Biochemist: The target is the bacterial 16S rRNA (guanine(966)-N(2))-methyltransferase RsmD.

Target sequence: MKIVAGHFRGRKLFVPKNNDIRPTSDKIRGAVFNMLQSRGVLDGAHVLDAFCGTGALGLEALSRGASSCVFMDKARDSLSLAQDNADMLGVEAAFLLRDATKLNIRTENIPAYNLVFLDPPYAKGLVFTTLQGLLDGDWIAPEGWIVCEAERAFTYSGIAGCEMDNEKTYGDTKITLIRLTNHA

Starting minibinder sequence: RIDYQEILDEVKAGKISEENREQLREKRPSLALLVEAAENPDDDFEVTYSGLSDEALEAGRQIMRFIRNQ

The predicted pose of the binder on its target:
Amino acid sequence: MKIVAGHFRGRKLFVPKNNDIRPTSDKIRGAVFNMLQSRGVLDGAHVLDAFCGTGALGLEALSRGASSCVFMDKARDSLSLAQDNADMLGVEAAFLLRDATKLNIRTENIPAYNLVFLDPPYAKGLVFTTLQGLLDGDWIAPEGWIVCEAERAFTYSGIAGCEMDNEKTYGDTKITLIRLTNHA
Amino acid sequence: RIDYQEILDEVKAGKISEENREQLREKRPSLALLVEAAENPDDDFEVTYSGLSDEALEAGRQIMRFIRNQ
């Protein structure tokens, strides 16, 4: 697993012990970020990596010009691994031991995110639960972007205030790009 | 330029100035989370940081100690 492009291109990330390295994960991440880059989403973005795991998604965003990233995971081992990877790269970031499905309402003291990655465990309905909670809590900035990584069977059925921009399937993984609209 | 000692003093006094809030949001958004936590404590909330200067990291550590001693 490695950073695909940007300032940290080619840097290898630490992975969980006995974890298989999946070449398609680097390929899928490359494709996702090419779509984001072509839409001008990355430069200056304030990013939330809501189920961060190794931190690969948030770290790729920082490598490609995002201004900040908050990494969330409810598993301490995952969050520690993401922090080890950020430390190795020398990037500034915050790491929250938190369940992204249970966020409070955002106060005006915390900036909203204009790019959110939702890569929860597959087939548990967590994409919609988390996205709805982020919308209800005002965590997504106006015209913000949400990238959902889910199982192939996942279907975006629409949520008020959001529009699907694009959807692509890569083997057993479906990527859905969603944009927040000003229809609230 | 962020005045971390002033921010720390304001956190301990419970009165964060709008100027310092705005500087944190813009220049150190990762530390803005600690200011929010100090105003609205949450026992399940755990935050760590990477990539901060020694001065910013020390300010963050002192804010965390203050929160935990509430």

Structural biologist: Every structure and outcome here is computed, so the effects are plausible but experimentally unverified.

Biochemist: What does Val47→Met do in the binder's strand?

Structural biologist: Predicted affinity is essentially unchanged. Methionine lies against the target's Leu96 just as valine does, so a longer, flexible nonpolar chain seems acceptable. Nearby, binder Ser50 trades its hydrogen bond with target Asp87 for bonds to the backbone of Val91 and Ala93. The starting sequence remains the working design.

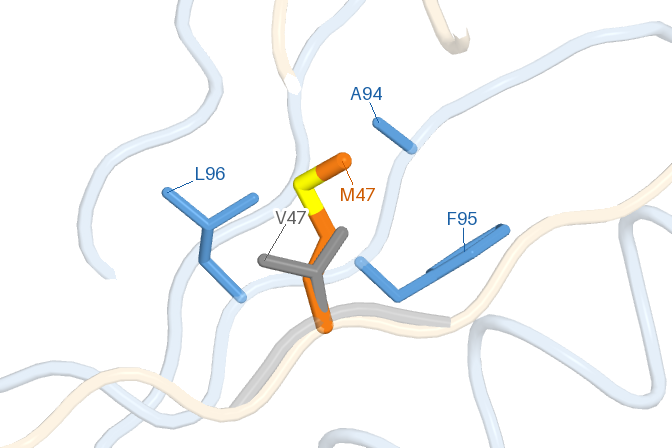
Val47→Met beside target Ala94, Phe95 and Leu96, with the old side chain gray, the new one orange and target residues blue. These views use one predicted model apiece and draw its polar contacts as dashes; the description keeps to bonds found in a majority of the models.

Biochemist: And Asp42→Asn, in the loop before that strand?

Structural biologist: The modelled interface holds steady. Aspartate forms a salt bridge with the target's Arg98, whereas neutral asparagine only grazes its Asn104. That charge pair apparently contributes little, and Asp42 stays.

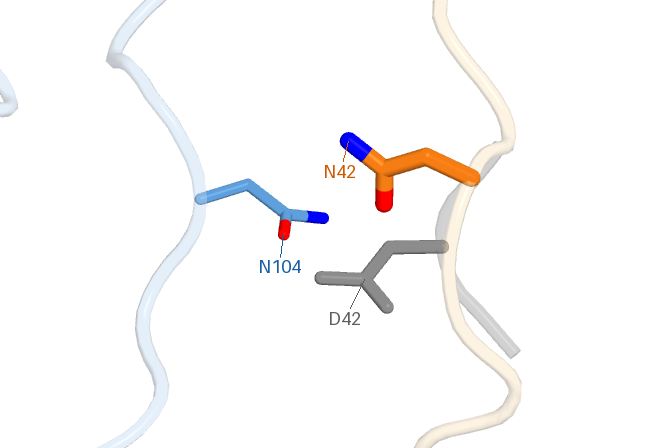
Asp42→Asn near target Asn104, with the old binder superimposed on the new pose.

Biochemist: How does Leu33→Val fare in the binder's third helix?

Structural biologist: Predicted affinity rises. Leucine rests on target Leu96, while the shorter valine just brushes target Val70. Binder Arg25 gains contact with target Pro111, and Ser50 shifts as it does with Met47. Perhaps the smaller side chain lets the helices settle more comfortably. This candidate becomes the working design.

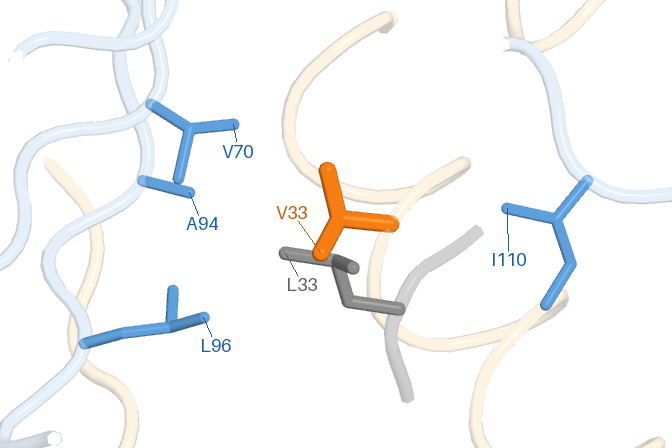
Leu33→Val among target Val70, Ala94, Leu96 and Ile110.

Biochemist: What about Glu36→Asp in that helix, together with Val47→Thr?

Structural biologist: The pair is predicted to destabilize the complex severely. Beforehand, Glu36 lies against target Ile110 and Val47 against target Leu96; afterwards, the binder cannot be placed reliably. Aspartate shortens the reach and threonine puts a hydroxyl into a nonpolar contact. Either could be responsible, and neither is kept.

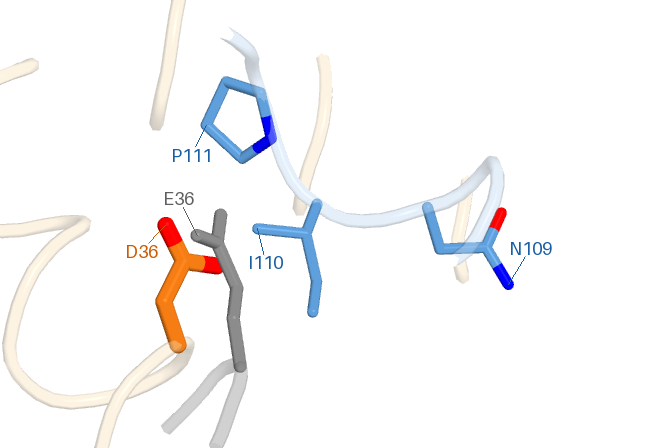
Glu36→Asp near target Asn109, Ile110 and Pro111, with the variant superimposed on the earlier design's pose.

Biochemist: What happens with Ser50→Ala, at the end of the binder's strand?

Structural biologist: Predicted affinity falls. Serine nestles against the target's Ala86 and Phe95 and hydrogen-bonds to the backbone of its Val91 and Ala93. The alanine candidate's position is uncertain, but losing the hydroxyl probably removes an anchor. Ser50 stays.

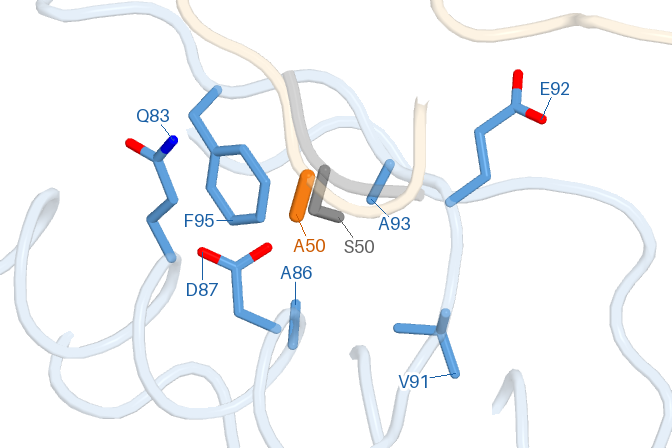
Ser50→Ala among target Gln83, Ala86, Asp87, Val91, Ala93 and Phe95.

Biochemist: And Val47→Ala on its own?

Structural biologist: The modelled interface deteriorates sharply, with no dependable binding arrangement emerging. A lone methyl group presumably cannot cover target Leu96 as valine or methionine does, and alanine also favors strands less than valine. The working design keeps Val47.

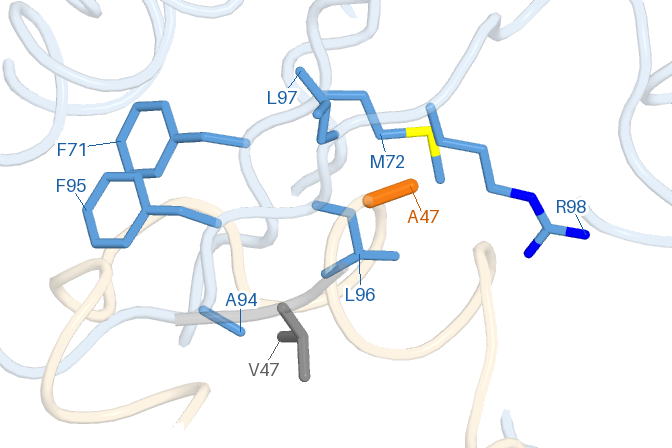
Val47→Ala near target Ala94, Phe95, Leu96 and Leu97, with the variant superimposed on the earlier design's pose.

Biochemist: What does Asp42→Glu do in the loop?

Structural biologist: It leaves predicted affinity about where it is. In the working design, Asp42 now only skims target Asn104, and the longer glutamate does the same. Binder Arg25 loses contact with target Pro111. Position 42 looks peripheral, and aspartate remains.

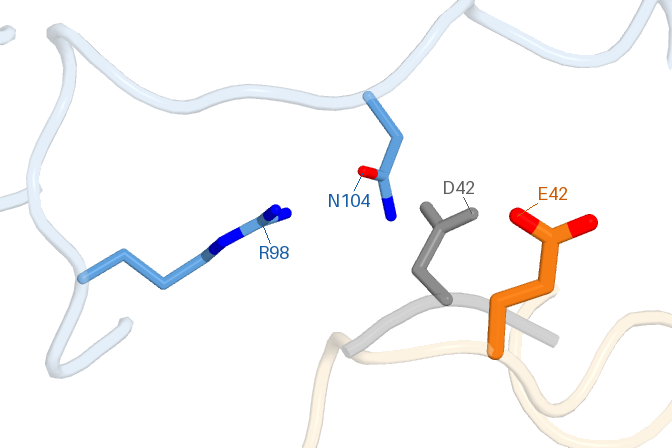
Asp42→Glu near target Arg98 and Asn104.

Biochemist: How about Leu52→Lys, in the loop after the strand?

Structural biologist: This mutation is predicted to stabilize the complex greatly. Both side chains lie against target Glu92, but lysine brings positive charge to that acidic residue, a likely advantage even though no salt bridge appears.

Other contacts rearrange too. Binder Arg21 now hydrogen-bonds to target Asn109, and binder Pro29 meets target His46. Binder Arg25 rests against Asn109 instead of bonding to its backbone and leaves Pro111, while binder Ser30 loses a backbone hydrogen bond to Glu92. Lys52 joins the working design.

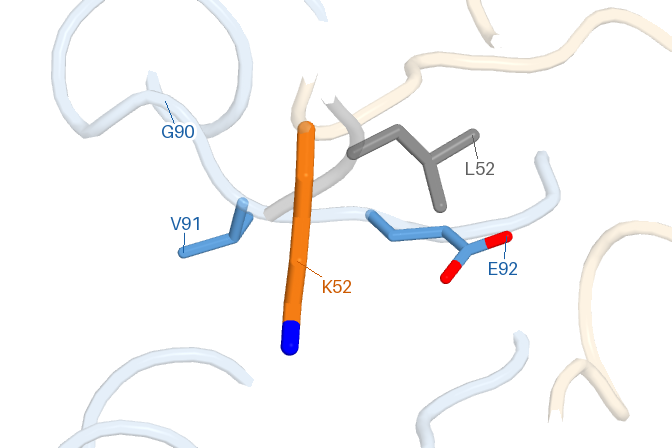
Leu52→Lys beside target Gly90, Val91 and Glu92, with the old binder superimposed on the new pose.

Biochemist: What comes of Ile16→Thr, in an earlier binder loop?

Structural biologist: The modelled interface is no better or worse. Neither residue makes lasting contact with the target, which may explain the tolerance. Binder Arg21 and Ser30 add packing against target Asn109 and Ala94, respectively, without evident benefit. Ile16 stays.

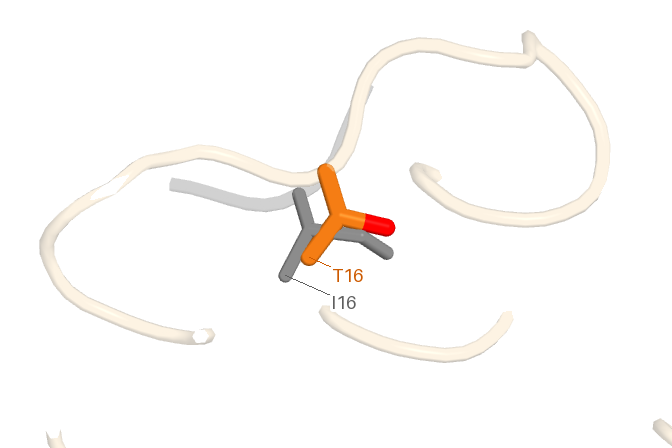
Ile16→Thr, with no target residue close enough to be drawn.

Biochemist: And Phe45→Asp, just before the strand?

Structural biologist: Predicted affinity hardly moves. Phenylalanine spans target Leu96 and Arg98. Aspartate gives up Leu96 but adds a salt bridge to Arg98, while binder Val33 picks up the Leu96 contact. The gains and losses seem to cancel, and Phe45 remains.

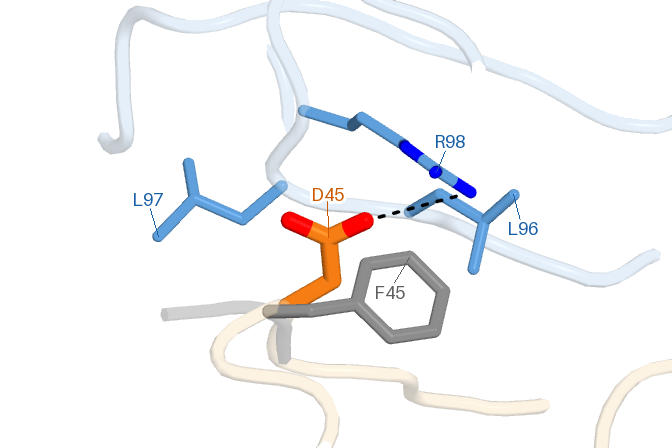
Phe45→Asp beside target Leu96, Leu97 and Arg98.

Biochemist: What does Val47→Leu do in the strand?

Structural biologist: It is predicted to destabilize the complex. Leucine still meets target Leu96, but binder Val33 loses contact with target Ile110. Since methionine is tolerated in the starting design, shape may matter more than size: leucine's forked end could crowd a space that an unbranched chain adapts to. Val47 stays.

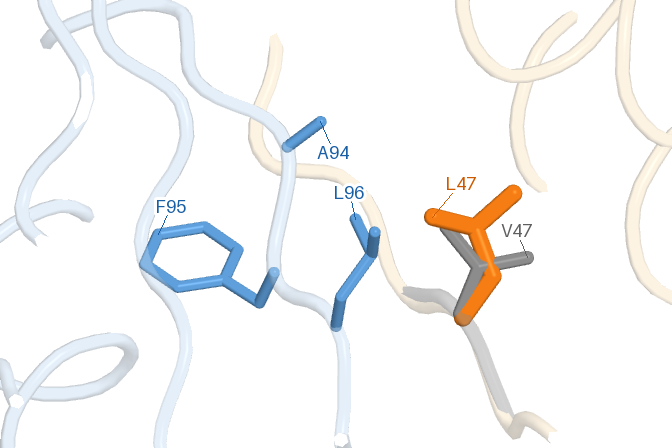
Val47→Leu beside target Ala94, Phe95 and Leu96.

Biochemist: How does Glu39→Met fare in the third helix?

Structural biologist: Predicted affinity stays level. Glutamate has only a glancing contact with target Asn109, and methionine has no persistent partner, so little seems at stake. Binder Arg21 and Arg25 gain packing on target Asn109 and Pro111, respectively. The mutation is not retained.

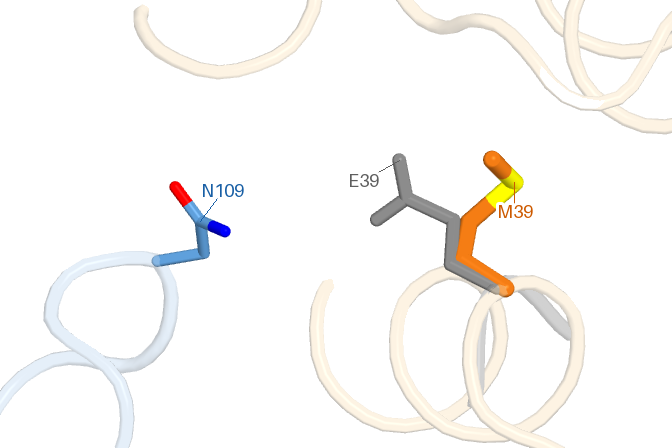
Glu39→Met near target Asn109.

Biochemist: What about Ala56→Leu, in the binder's fourth helix?

Structural biologist: The modelled interface improves. Alanine has no regular contact with the target, while leucine just reaches its Glu92. Binder Arg21 gains packing on target Asn109, and binder Pro29 loses target His46. These small changes don't clearly explain the gain. Leu56 enters the working design.

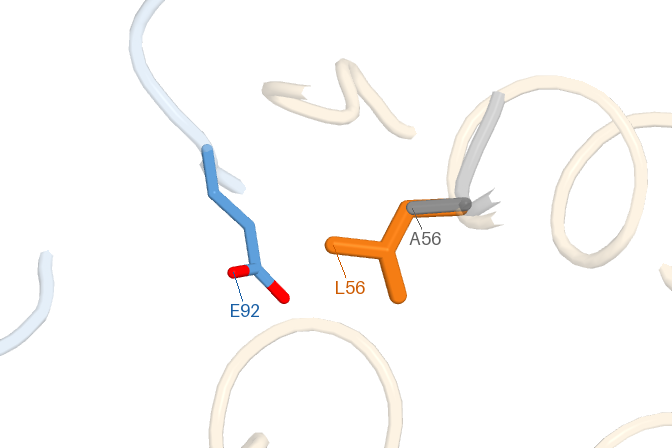
Ala56→Leu near target Glu92.

Biochemist: And Ala37→Tyr in the third helix, combined with Phe45→Tyr?

Structural biologist: Together they raise predicted affinity. Position 37 stays out of steady contact with the target, and Tyr45 covers target Leu96 and Arg98 as phenylalanine does. Hydrogen bonds actually disappear, from binder Glu36 to target Thr107 and from the backbone of binder Tyr49 to target Gln83. The contacts don't account for the gain, and neither mutation can be credited alone. Both are carried forward.

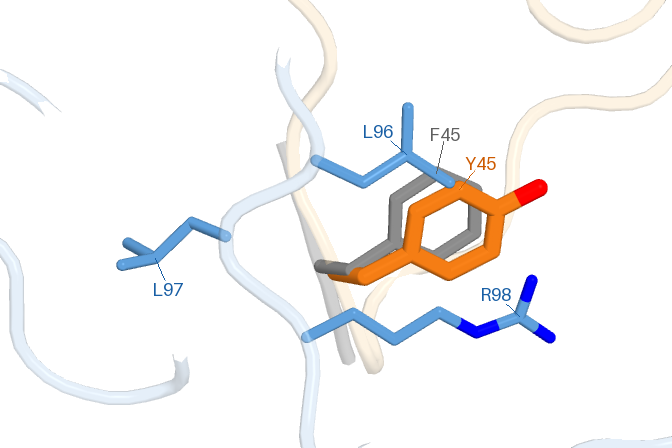
Phe45→Tyr beside target Leu96, Leu97 and Arg98.

Biochemist: What happens with Glu39→Lys, in that same helix?

Structural biologist: Predicted affinity falls. Like glutamate, lysine only brushes target Asn109. Binder Arg25 gains a hydrogen bond to the backbone of target Glu108, but also comes near the positive Arg106 of the target. Since neutral methionine is tolerated at position 39, added positive charge is a likelier problem than losing the acid. Glu39 stays.

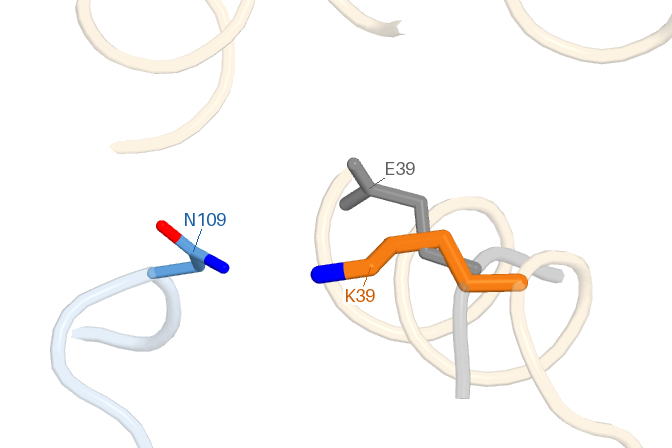
Glu39→Lys near target Asn109.

Biochemist: Which candidate is best overall?

Structural biologist: The one carrying Leu33→Val, Ala37→Tyr, Phe45→Tyr, Leu52→Lys and Ala56→Leu. Its predicted affinity is far above that of the starting design, and its interface is modelled with confidence.

Final sequence: RIDYQEILDEVKAGKISEENREQLREKRPSLAVLVEYAENPDDDYEVTYSGKSDELLEAGRQIMRFIRNQ

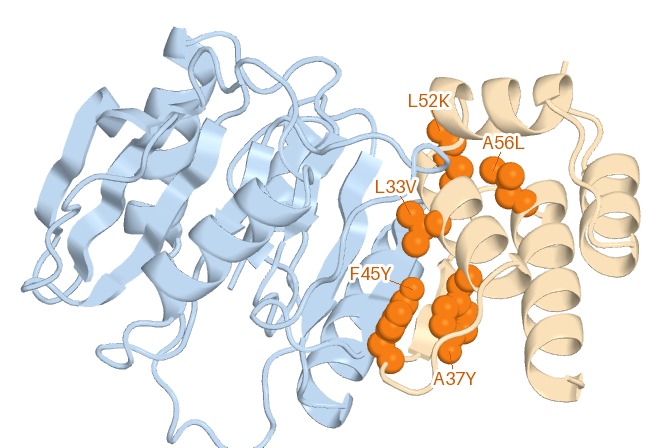
The whole final complex, with the target pale blue, the binder pale orange and side chains that differ from the start shown as orange spheres.

Biochemist: So what does this target want from a binder?

Structural biologist: The predictions favor a strand that pairs with the target's own, with binder Glu46, Thr48 and Ser50 making backbone hydrogen bonds to target Leu97, Phe95 and Ala93. Their side chains suit the polar surroundings: Glu46 forms a salt bridge with target Arg76, Thr48 bonds to target Gln83, and Ser50 to Gln83 and Asp87. Position 47 does best with valine, or the comparable methionine, against target Leu96.

Beyond the strand, the models favor lysine at 52 beside target Glu92, which binder Arg28 and Tyr49 also engage, and leucine at 56. On the helical side, they prefer compact valine at 33, against target Ala94 and Ile110, while binder Arg21, Arg25 and Glu36 gather around target Asn109. The tyrosines at 37 and 45 are supported only as a pair, and positions 16 and 42 look forgiving.

The predictions argue against alanine or leucine at 47, removing the hydroxyl at 50, lysine at 39, and combining aspartate at 36 with threonine at 47.